Swapping side chains on a minibinder for a matrixin family metalloprotease

Our target is a matrixin family metalloprotease from Actinomycetes, possibly a single domain of it: MAYDPCRPIHYAIRPEHAPAGGDALVHEGFARLSDATGLQFVFDGPTDEWPSGDRAPFQPDRYGDRWAPVLVSWGTESEVPEFVTGIVGQAGSTAMSPPGSPAVFVTGAVDLDAAAFSGMLADEAGAAWARAVVLHELGHLVGLDHVADPGQLLYPTSSTVLDYAPGDLTGLAALGRGECVPEL

We start from this 69-residue minibinder: VYLLIARKKNGNISIELESDEALERLKKKGLYKAMLREVLKKISKSKEEEIIFEFDIDKGEFTLIKVKQ

This is the structural model for those sequences.
């Protein structure tokens, strides 16, 4: 299952709690993901939408007659309870199965632990790890699952891999060639 | 009139029509996108996992007839 490659994927960033350099890292991550998938990403600017586990993918009162943009949030443990467990990022997408057409992702969310990223971005070695976390979560956003090969960025546990590896890139290229569903 | 079922599971949305005939008629009448918009408005605001609509293709009208968890 993948995003529709025939339309731009919009994202917005909730700026509350953003660490210094955090938003720039997100933009660089989407640019890297675009290169790897061929998908087009468009930044819609800031949003005041809060991260939520039951987020509606269609919010016309907030975003108009279109799918809600991918929500990127800098969160705290109180806003994103999952961060209490020690994870520093999470991402996923919402699928739509229209009648007579295959299922496609229409929007998603990326939650990044604001305090953890503030700590990582304090020096160059930590910034490399912060970038790797963003790229890992963006891989999940577009449909990569965890893999069993520890030489790939989408391996479940942290490693010395700091960028998409050949196996990751093969998967990302395939996820960029999903079906066009223009009626959505 | 035709039946339409919208489901929401783990945030994912699916829409089923009663038949391929209903789908073909909606597309031929130019009502497919209008159908999606109306269904999305209702299912996105609902806490329910399933909503059933009756759709009158000649009038272009959607009527909610059942909500199911």

The site combines a target strand, S93 to S101 with its following loop, a patch around P57, F58, D65 and W67, and the chain's end near E183. The binder's second strand pairs with the target strand, while its second helix lies across the neighboring surface. Every structure and binding change here comes from computation, with no measurement to confirm it. Each variant is compared with the parent, the best design so far.

We begin with two swaps in the binder, G11E and L17V. G11, in a loop, only grazes target T94, while L17, on the second strand, rests on target P99. Predicted affinity is about the same, and the parent stays. E11 hydrogen bonds to T94 and pairs with the backbone of A95, and V17 still reaches P99. But binder N12 lets go of A95, so gains and losses may cancel.

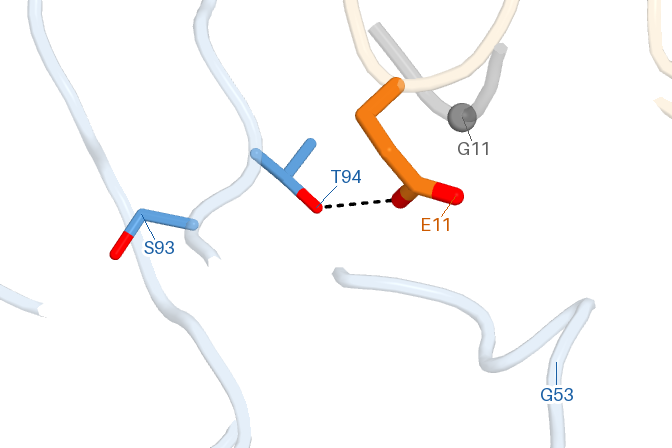
G11E near target S93 and T94, with the old side chain gray, the new one orange and target residues blue. The close-ups each come from a single predicted structure, whose polar contacts are dashed; a bond that most other predictions lack is treated as absent in the text.

K33R alters a lysine on the second helix that leans against target E183. Again, predicted affinity hardly moves, and the swap is set aside. Arginine hydrogen bonds to the E183 backbone, apparently an even trade between long, positive side chains.

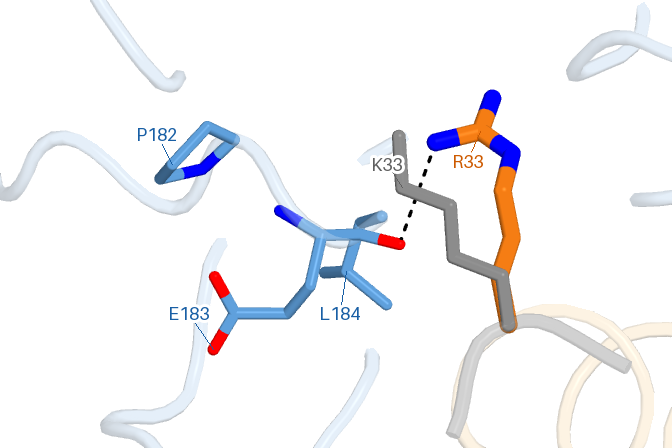
K33R beside target P182, E183 and L184.

On the same helix, M35I replaces a methionine that touches target P99. Here predicted affinity is lower. Isoleucine makes no lasting target contact, and binder Y32 loses its hydrogen bond to the P99 backbone, although K41 picks up target F58. The shorter, branched side chain probably lacks methionine's reach.

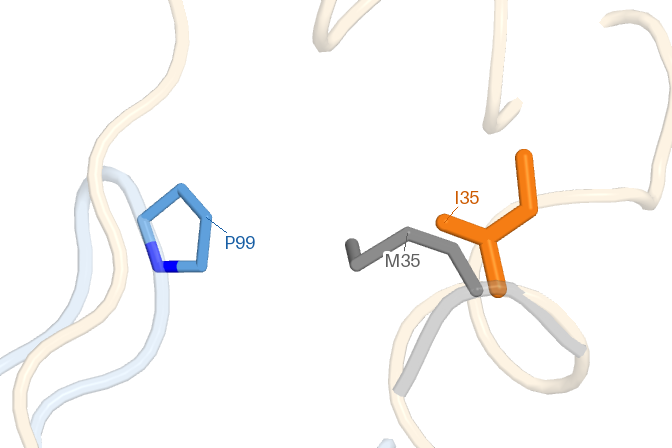
M35I and target P99.

Next come I13K and S14K on the pairing strand. I13 sits against target P57 and M96 and makes backbone hydrogen bonds with A95 and S97, while S14 just brushes S97. Predicted affinity is far lower, and the binder cannot be placed reliably. A charge in the nonpolar spot at 13 is a plausible cause, but we cannot separate the two swaps.

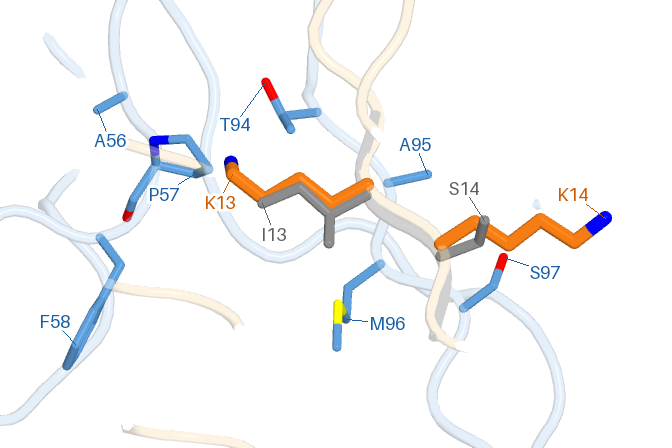
I13K and S14K laid onto the parent's pose, near target P57, F58 and T94 to S97.

E50K reverses a charge on the third strand, where the glutamate has no regular contact with the target. Predicted affinity is higher, and this variant becomes the parent. The lysine also stays clear of the target, so contacts do not explain the gain. One possibility is a longer-range attraction to this acidic protein.

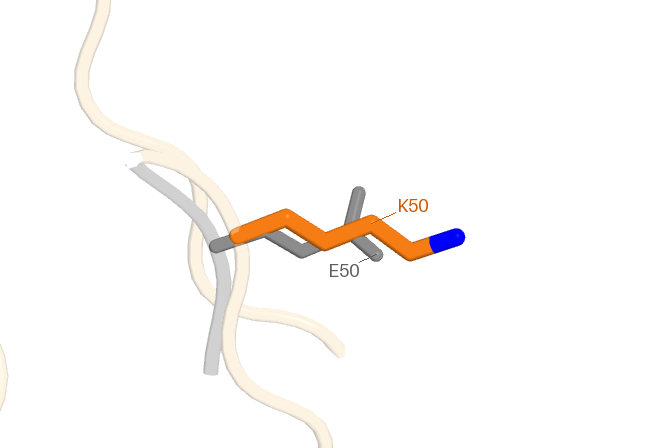
E50K, with no target residue near enough to draw.

Now we combine I13V with Y32P. I13 lies against target P57 and M96; Y32, on the second helix, touches P99 and E183 and hydrogen bonds to the P99 backbone. The pair gives much lower predicted affinity, with no dependable binding pose. Valine offers less nonpolar surface, while proline removes the aromatic ring and can disturb a helix. Either could be responsible.

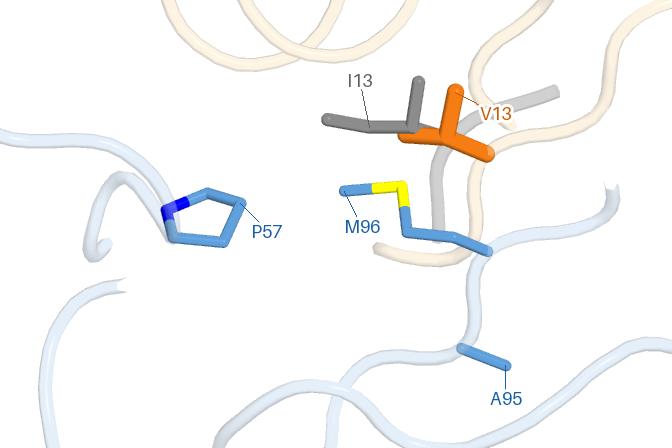
I13V near target P57, A95 and M96.

I51L changes a third-strand residue that makes no sustained target contact. Predicted affinity comes out lower. Leucine is also away from the interface, and binder K45 even gains a salt bridge to target D61, so the contacts offer no explanation. Perhaps isoleucine, which favors strands, better supports the binder's fold.

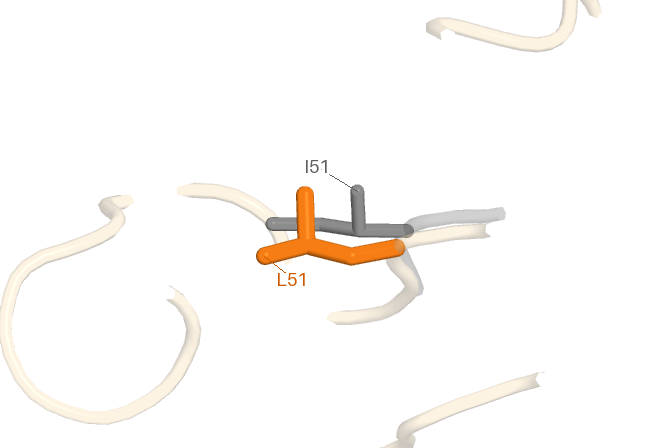
I51L, with no target residue within drawing range.

R37K swaps a second-helix arginine that lies on target F58 and forms a salt bridge with D65. The result is lower predicted affinity. Lysine keeps the salt bridge and nestles against D65, but leaves F58. Charge alone seems insufficient here: arginine's broad, flat end may let it serve both the acid and the aromatic ring.

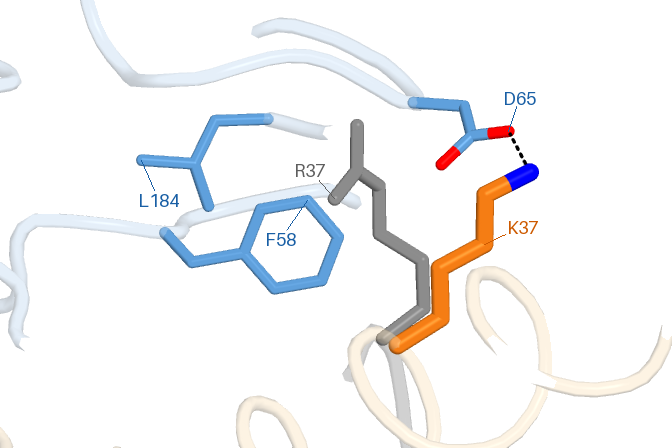
R37K among target F58, D65 and L184.

Back on the pairing strand, we try N12L with I13T. N12 touches target A95 and hydrogen bonds to its backbone, and I13 contacts P57 and M96. Predicted affinity is far lower, and the modelled placement becomes uncertain. Leucine has no side-chain hydrogen bond to offer, and threonine brings a smaller, polar group to a nonpolar patch. Both may contribute.

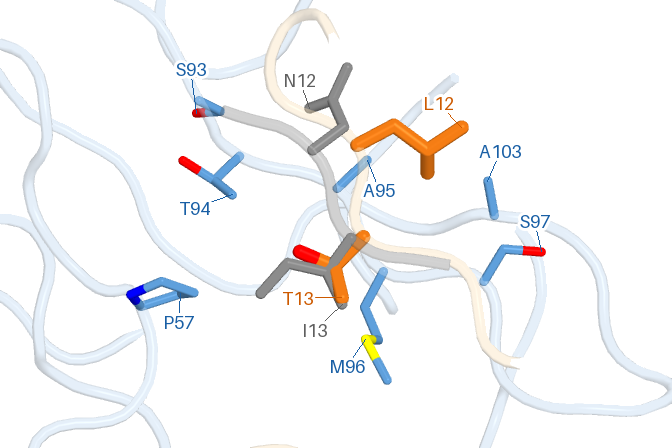
N12L and I13T near target P57 and S93 to S97.

I13F and L36I involve that same isoleucine on P57 and M96, plus a second-helix leucine that only skims target M96, P98, P99, E183 and L184. Predicted affinity is much higher, and both swaps join E50K in the parent. F13 keeps the backbone pairing and lays its ring against P57 and T94, while I36 settles onto M96 and L184. Elsewhere, binder Y32 gains a hydrogen bond to S101, R37 gains one to the D65 backbone, and S44 meets A56, though L40 leaves F58. Strand and helix appear to fit more snugly together against the target, but this variant cannot divide the credit.

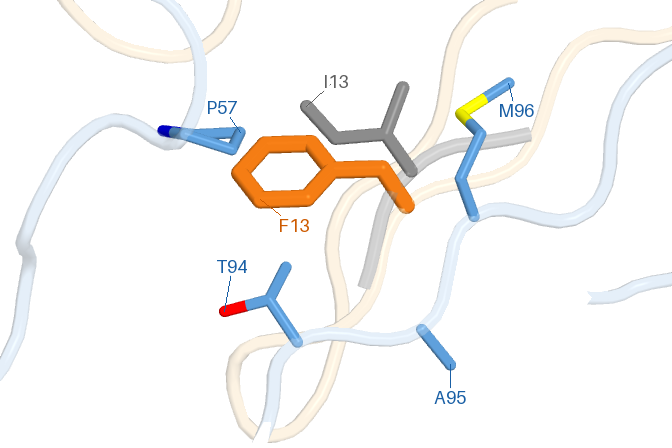
I13F beside target P57, T94, A95 and M96.

K33N shortens a lysine that, in this parent, rests on target L184. This time predicted affinity is lower. Asparagine hydrogen bonds to the backbones of E183 and L184, but binder I36 loses touch with L184. Since arginine was tolerated in an earlier parent, length or positive charge may matter more here than added hydrogen bonds.

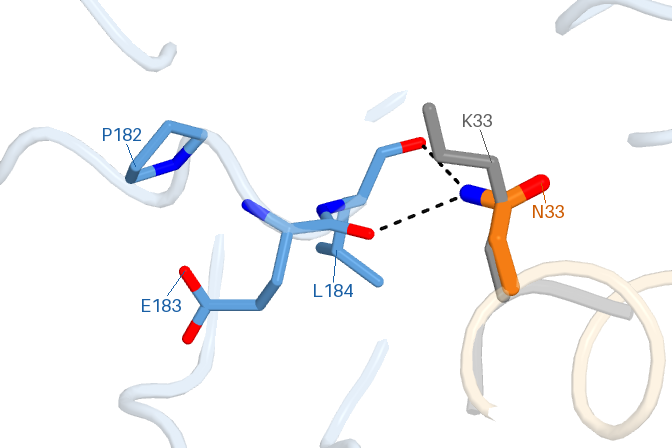
K33N next to target P182, E183 and L184.

S14Y puts a large ring on the pairing strand, where serine scarcely reaches target M96 and S97. We get lower predicted affinity. Tyrosine does lie against S97, and binder L40 regains F58, but I36 comes away from L184. The extra bulk may nudge the binder out of its preferred seat.

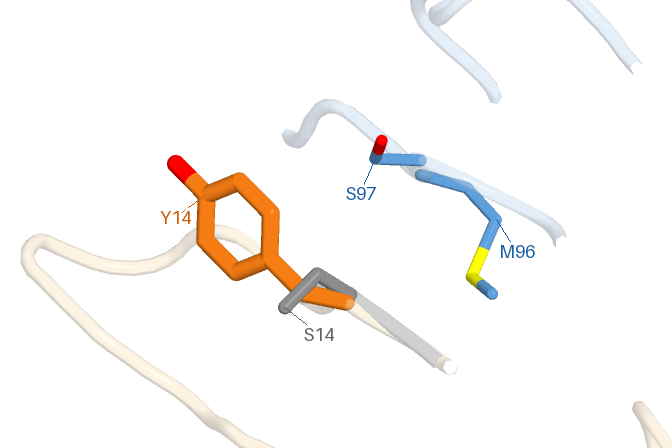
S14Y by target M96 and S97.

Take S14Y again, now with K68E. The serine has only its faint contact with target M96 and S97, and K68, in the binder's tail, has no persistent partner. Predicted affinity is far lower. Y14 again meets S97, E68 stays off the target, and binder M35 loses P99. The drop exceeds that of S14Y alone, suggesting a cost from K68E, perhaps because it adds negative charge to a binder facing an acidic target.

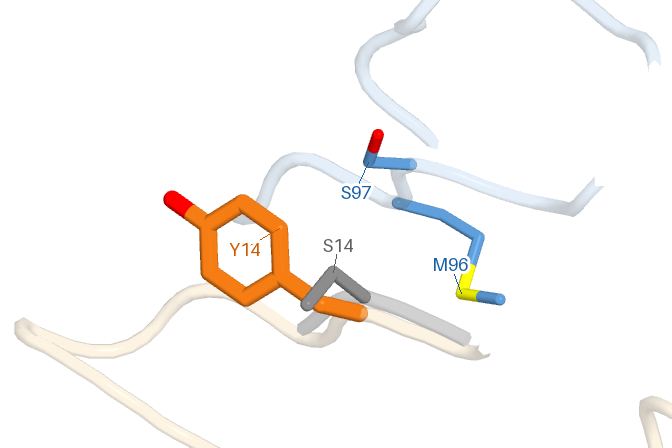
S14Y, in the variant that also carries K68E, near target M96 and S97.

I15L replaces a strand isoleucine that contacts target M96 and P99 and pairs with the S97 backbone. For this swap, predicted affinity is much lower. Leucine keeps all those contacts, yet binder M35 slips off P99. The contacts hardly account for so large a drop; the different branching may upset the strand or crowd its neighbors.

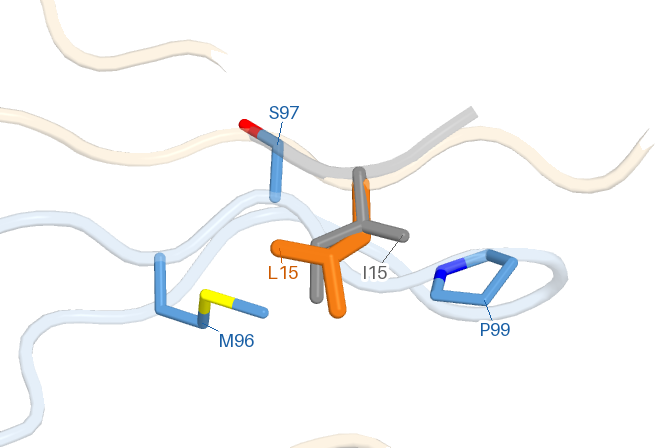
I15L against target M96, S97 and P99.

F13I with S14Y removes the ring resting on target P57 and T94 and enlarges the serine that grazes M96 and S97. Far lower predicted affinity follows. I13 keeps the backbone pairing and touches M96, but misses P57 and T94, while Y14 meets S97. The Y32 bond to S101, the R37 bond to the D65 backbone and the S44 contact with A56 all disappear. As S14Y alone costs less, we can infer that phenylalanine at 13 matters in its own right.

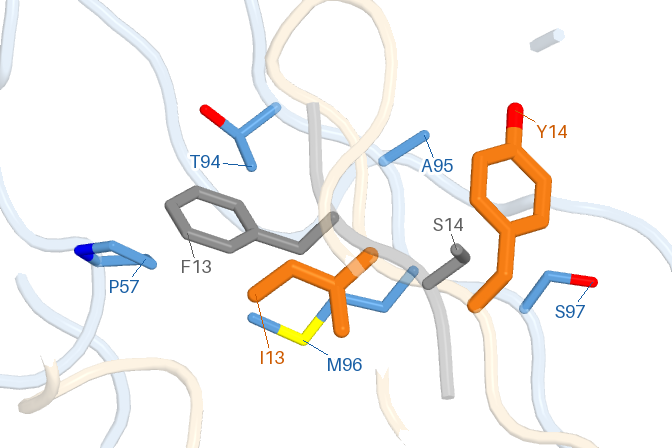
F13I and S14Y near target P57 and T94 to S97.

The best design overall carries I13F, L36I and E50K, with a confidently modelled interface and far higher predicted affinity than the start: VYLLIARKKNGNFSIELESDEALERLKKKGLYKAMIREVLKKISKSKEEKIIFEFDIDKGEFTLIKVKQ

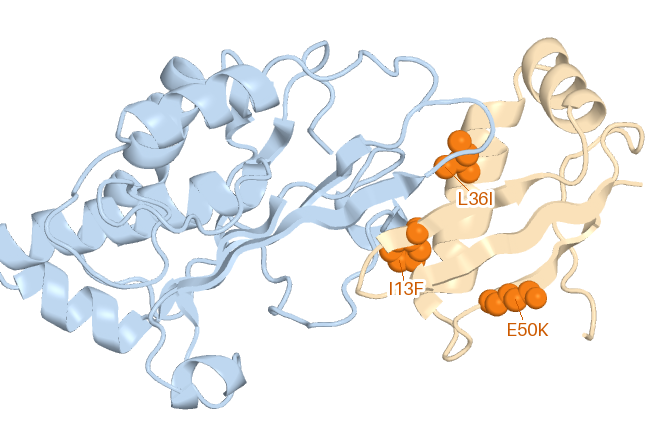
The final complex, with the target pale blue, the binder pale orange and the side chains changed from the start as orange spheres.

So what does this target want? The predictions favor a binder strand paired with target A95 and S97, carrying an aromatic ring at 13 for P57 and T94, a small residue at 14, and isoleucine at 15 for M96 and P99. On the helix, they favor methionine at 35 beside P99, a long positive side chain at 33, and arginine at 37 to span F58 and D65. The best model also has Y32 bonding to P99 and S101, with nonpolar I36 and L40 covering M96, though these were never tested singly.

Away from the interface, the predictions prefer lysine at 50, probably at 68 too, and isoleucine at 51. They discourage bulk at 14 and shorter side chains at 33, 35 and 37. Small or polar residues at 13 and proline at 32 also look risky, although they were only tried in pairs. Even a swap as mild as isoleucine to leucine can carry a large predicted cost.